# Designing a nanobody against a SnoaL-like protein

A helical leucine with small alanines around it marks the site studied here, on a bacterial SnoaL-like domain-containing protein. The binder is a 115-residue nanobody. Every structure here is a computer model, and every binding outcome is a prediction drawn from such models rather than a measurement.

Target: MALTEQKFKTWLSAYGRAWEARDGTAFAKLFADNALYYWTPFAEPKKGPAEIAAAFLAASNGQREIDFGARVLYVQAQLGAAHWSCAFTRARTGRRVHLDGVLVVQFDDGGKALSLREWWHTDER

Starting nanobody: QVQLQESGGGLVQAGGSLRLSCAVSGITFSTNNLYWYRQAPGKQRELVAIIFDKDFALYADSAKGRFTISRDNTKNTVYLQMDNLKPEDTAVYYCNAFDDDDDYWGQGTQVTVSS

Numbering runs sequentially along each chain, without an antibody scheme. Edits are always to the binder, and each trial modifies the template, the best design so far. Edits are carried forward only where stated.

## Trial 1

What does D53->K/F98->Y do?

Prediction: The pair is expected to hurt. In the template, binder F98 in CDR3 lies against target L57, A58 and N61, while binder D53 in CDR2 has no stable partner. The edits add a hydroxyl and reverse a charge, but the variant cannot be placed reliably, so the cause is unclear.

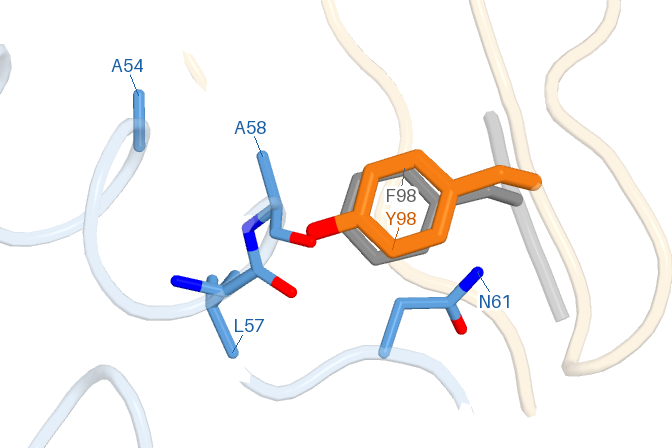
F98->Y beside target A54, L57, A58 and N61, with the old side chain gray, the new one orange and target residues blue. In every panel, a dashed line is a polar contact in that particular model; the text counts only contacts that most of the models share.

## Trial 2

How does Y59->W/D100->Q fare?

Prediction: It is predicted to destabilize the complex greatly. Binder Y59 only grazes target A50, but binder D100 forms salt bridges with target R22 and R64. The variant's pose is uncertain, though neutral glutamine cannot supply that charge pairing, a plausible cost.

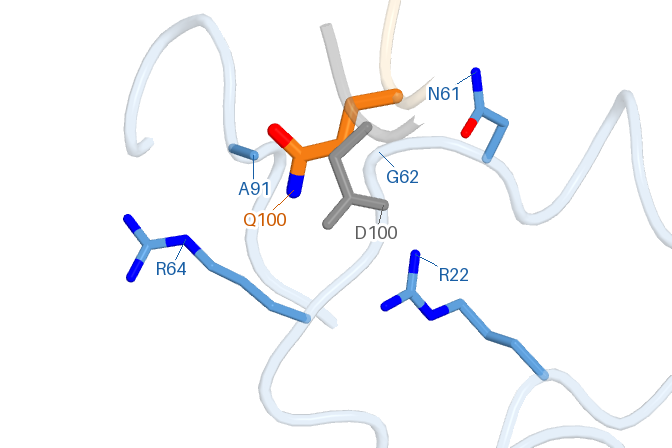
D100->Q with target R22, N61 and R64.

## Trial 3

What follows from F56->Y/D99->S?

Prediction: These edits should hurt. Binder F56 rests on target T25, and the binder's backbone at D99 hydrogen-bonds to target N61. Tyrosine keeps the ring and serine could keep the backbone bond, so the old contacts offer little explanation, and no dependable new pose emerges.

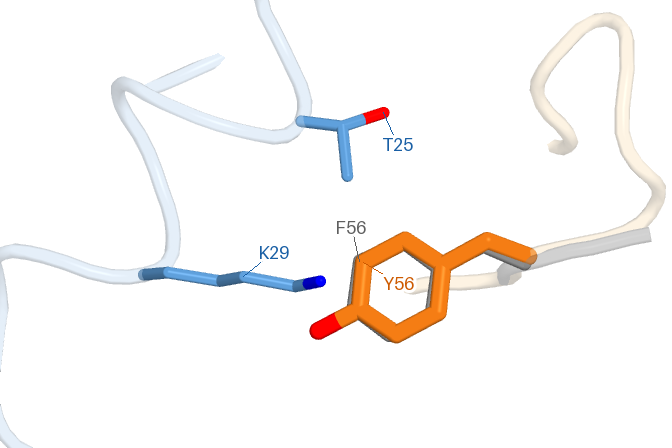
F56->Y with target T25 and K29.

## Trial 4

What about L58->I/F98->Y/D99->N/D100->E?

Prediction: Strong destabilization is expected. Binder L58 meets target P49 and A50, while the CDR3 positions face target L57, N61 and the arginines. Each edit is conservative, but together they may disturb the fit. The model is too uncertain to single one out.

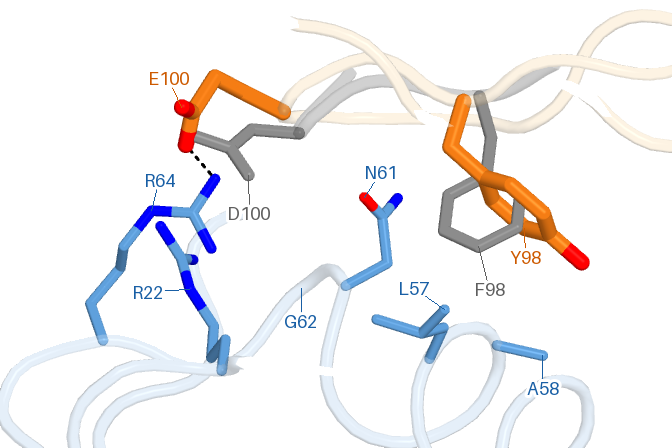
D100->E and F98->Y with target R22, L57, N61 and R64.

## Trial 5

What is the effect of I50->P/D99->S?

Prediction: The change is expected to hurt badly. Binder I50 covers target A50 and A54. Proline has less reach and no backbone NH, so it may distort the strand supporting CDR2. That is an inference, since the pose is unresolved and D99 changes too.

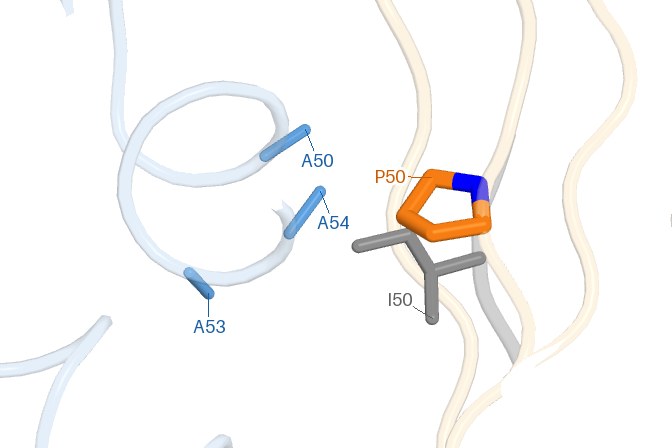
I50->P with target A50, A53 and A54.

## Trial 6

How does the complex respond to N33->H/F98->Y?

Prediction: It is predicted to be much less stable. Binder N33 in CDR1 brushes target L57, which binder F98 also touches. Enlarging both side chains could crowd the leucine, but there is no trustworthy pose to check.

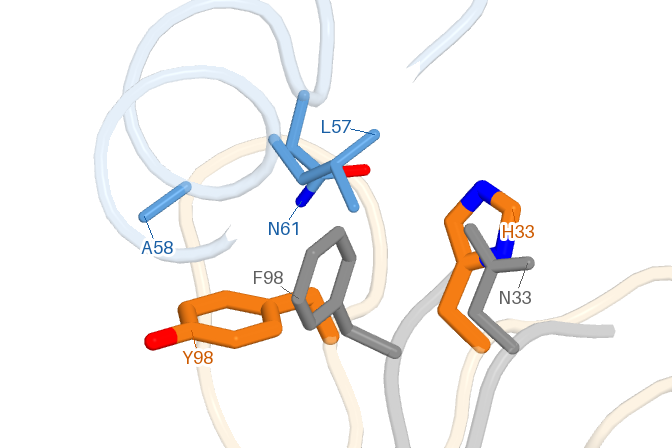
F98->Y and N33->H with target L57, A58 and N61.

## Trial 7

What happens with Y35->I/L58->W/D100->S/D102->P?

Prediction: The set is expected to destabilize the complex severely. It removes the binder's Y35 ring from target A54, puts a bulky ring by target P49 and A50, and neutralizes binder D100. Proline also constrains CDR3 at a position without a steady partner. Any of these could matter, and the variant finds no clear placement.

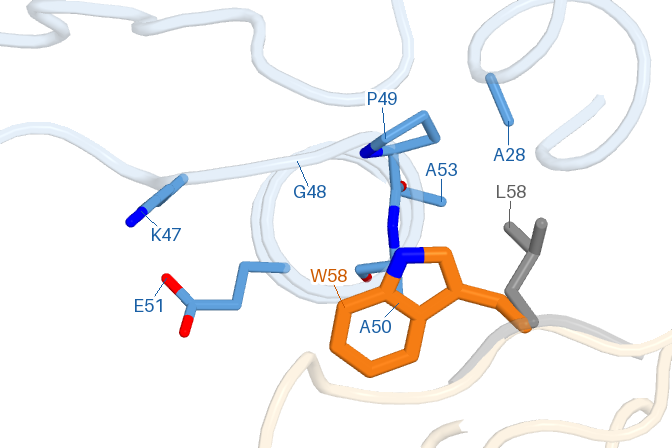
L58->W near target P49 and A50, with the variant laid onto the template's pose.

## Trial 8

Where does T28->I/L34->F/L58->V/F98->Y lead?

Prediction: The combination is expected to hurt. Binder T28 and L34 in CDR1 have no lasting target contact, whereas binder L58 and F98 lie near target A50 and L57, respectively. With the new pose in doubt, direct and indirect effects cannot be separated.

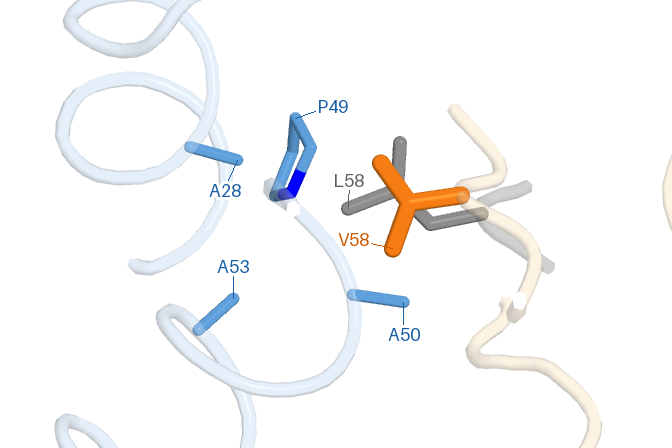
L58->V with target A28, P49, A50 and A53.

## Trial 9

What does K54->D/L58->V do?

Prediction: It is predicted to stabilize the complex greatly. Binder K54 has no steady partner, but the new aspartate touches target T25 and hydrogen-bonds to it. The shorter V58 keeps target A50 and gives up P49.

Elsewhere, binder F52 reaches target A53, binder F56 reaches target K29, and framework K64 hydrogen-bonds to the backbone of target D33. This suggests that CDR2 settles more snugly, although neither edit is tested alone. Both enter the template.

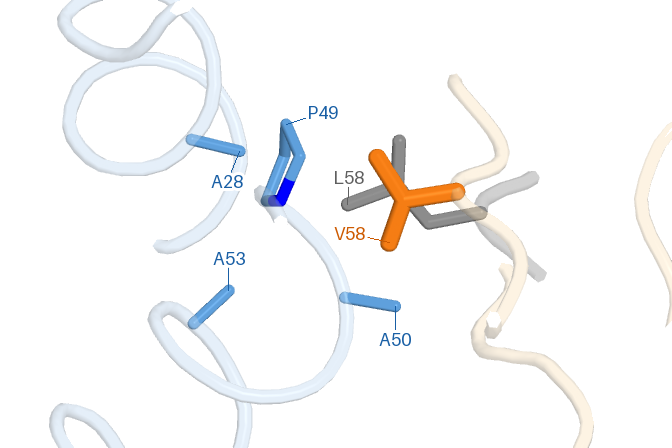
L58->V with target A28, P49, A50 and A53.

## Trial 10

How does D55->G/D101->E fare?

Prediction: This pair should help. Neither position holds a steady target contact before or after, but binder D100 now rests against target G62. Glycine may ease the CDR2 turn, though the contacts do not establish a reason. Both edits are carried forward.

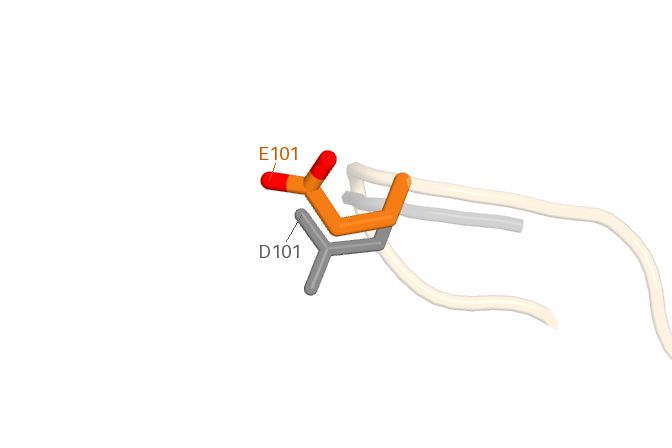
D101->E, with no target residue close enough to be drawn.

## Trial 11

What comes of T31->E/F98->Y?

Prediction: Destabilization is expected. Binder position 31 stays out of contact. Where F98 lies against target L57, A58 and N61, tyrosine only skims the last two. Binder D100 also loses its contact with target G62, including a hydrogen bond to that residue's backbone. CDR3 appears to sit less closely in this combination.

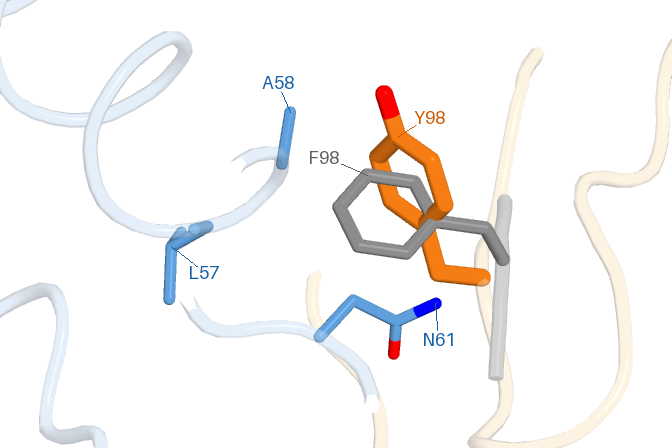
F98->Y with target L57, A58 and N61.

## Trial 12

What about D53->K/F56->N/F98->Y/D103->E?

Prediction: Together they are predicted to stabilize the complex. Binder positions 53 and 103 remain without steady partners. The smaller, polar N56 keeps target T25 but not K29. Binder Y98 now sits against target A58 and N61, while binder N33 takes up target L57. Binder K64 forms a salt bridge with target D33.

There are costs. Binder D54 nears the like-charged target D23 and loses its packing against target T25, though it keeps the hydrogen bond. The binder's D99 backbone bond to target N61 and its D100 bridge to target R22 also disappear.

All four edits join the template. Because D53->K/F98->Y is predicted to hurt in trial 1, its effect seems to depend on the surrounding sequence.

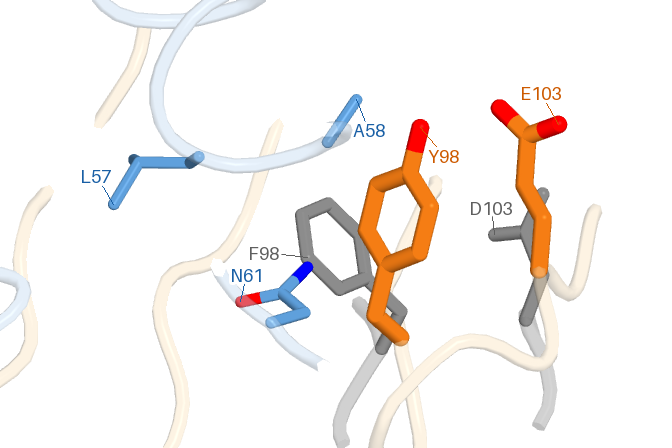
F98->Y and D103->E with target L57, A58 and N61.

## Trial 13

What follows from D100->T/D102->S?

Prediction: It is expected to hurt severely. In this template, binder D100 pairs with target R64 and binder D102 with target R92. Threonine merely grazes target N61, serine has no stable partner, and binder E101 loses its own bridge to R92. Short neutral side chains apparently cannot replace acids against these arginines.

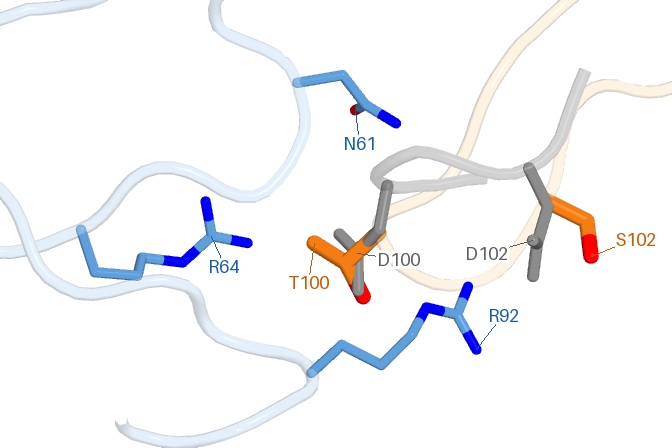
D100->T and D102->S with target N61, R64 and R92.

## Trial 14

How does the complex respond to I50->W/F52->H/D100->T/D102->Q?

Prediction: A large loss of stability is predicted. Binder I50 fits against target A53 and A54, and binder F52 spans target G24, T25, A53 and L57. Tryptophan may be too bulky and histidine too polar there, and the acids facing target R64 and R92 are removed as well. No reliable pose distinguishes these possibilities.

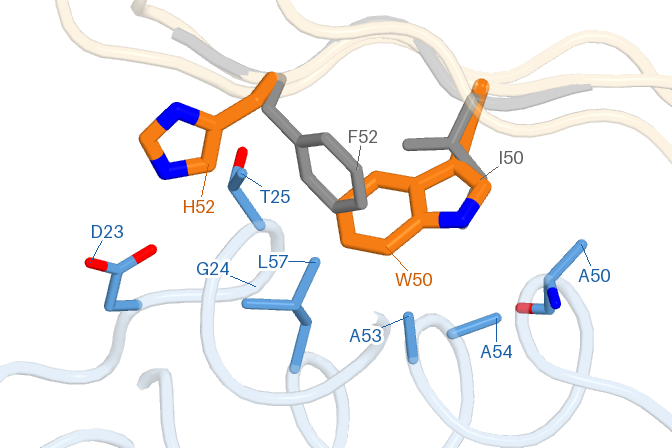
I50->W and F52->H near target G24, A53, A54 and L57, with the variant laid onto the template's pose.

## Trial 15

What is the effect of N33->D/F52->Y?

Prediction: These edits are expected to destabilize the complex sharply. Binder N33 and F52 both touch target L57. Adding a charge and a hydroxyl beside that nonpolar side chain may bury groups that prefer water, although the variant's placement is uncertain.

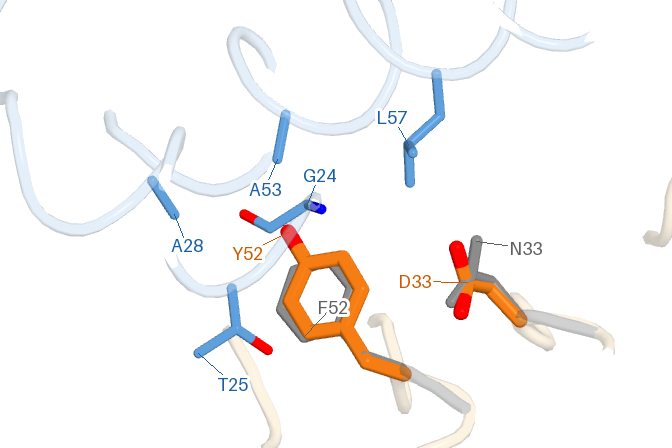
F52->Y and N33->D near target G24, T25, A53 and L57, with the variant laid onto the template's pose.

## Trial 16

What happens with F52->H/V58->M/Y59->V/D102->Q?

Prediction: The set should hurt greatly. It makes the binder ring by target L57 more polar, lengthens V58 against target A50, trims Y59, which barely reaches that alanine, and removes an acid paired with target R92. Without a credible pose, blame cannot be divided.

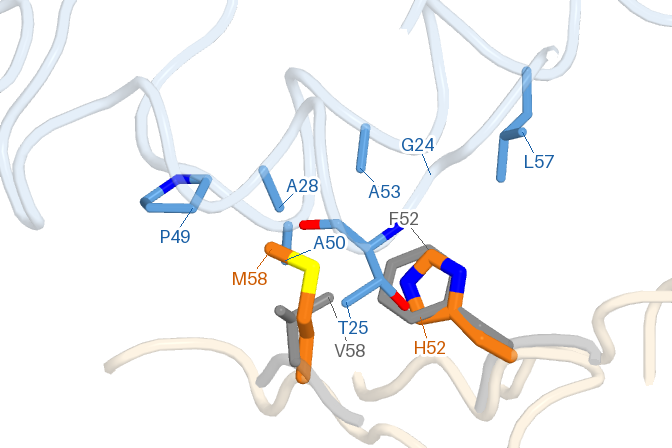
F52->H and V58->M near target G24, A50, A53 and L57, with the variant laid onto the template's pose.

## What this target wants

The best design is the template from trial 12, which also holds the edits from trials 9 and 10. Its interface is modeled with confidence, and its complex is predicted to be far more stable than the starting one.

Final nanobody: QVQLQESGGGLVQAGGSLRLSCAVSGITFSTNNLYWYRQAPGKQRELVAIIFKDGNAVYADSAKGRFTISRDNTKNTVYLQMDNLKPEDTAVYYCNAYDDEDEYWGQGTQVTVSS

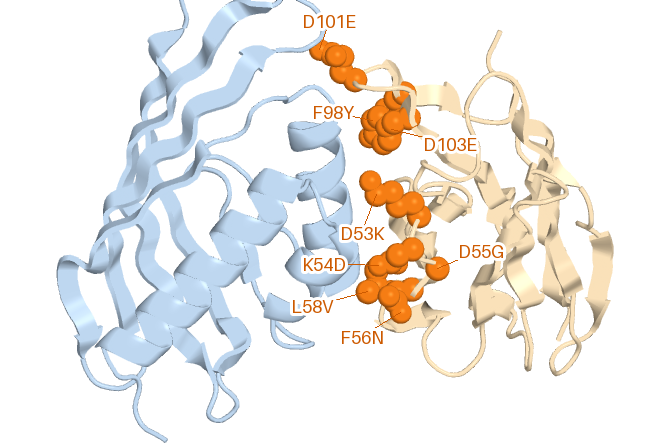
The whole final complex, with the target pale blue, the binder pale orange and side chains that differ from the start as orange spheres.

The predictions favor a close, mostly nonpolar fit over the target's A50, A53, A54 and L57. Binder Y35, L47, I50, F52 and a compact V58 supply it, with neutral N33 beside the leucine. At binder position 98, an aromatic ring covers target A58 and N61, and tyrosine is favored only in the final combination.

Around that center, the models favor polar and charged partners. Binder D54 and N56 meet target T25, and binder K64 pairs with target D33. Acids at binder positions 100 to 102 engage target R64 and R92.

The predictions argue against neutralizing D100 or D102, placing proline or tryptophan at binder position 50, lengthening V58, or making F52 more polar. Every trial combines edits, so these preferences are inferred from groups of changes.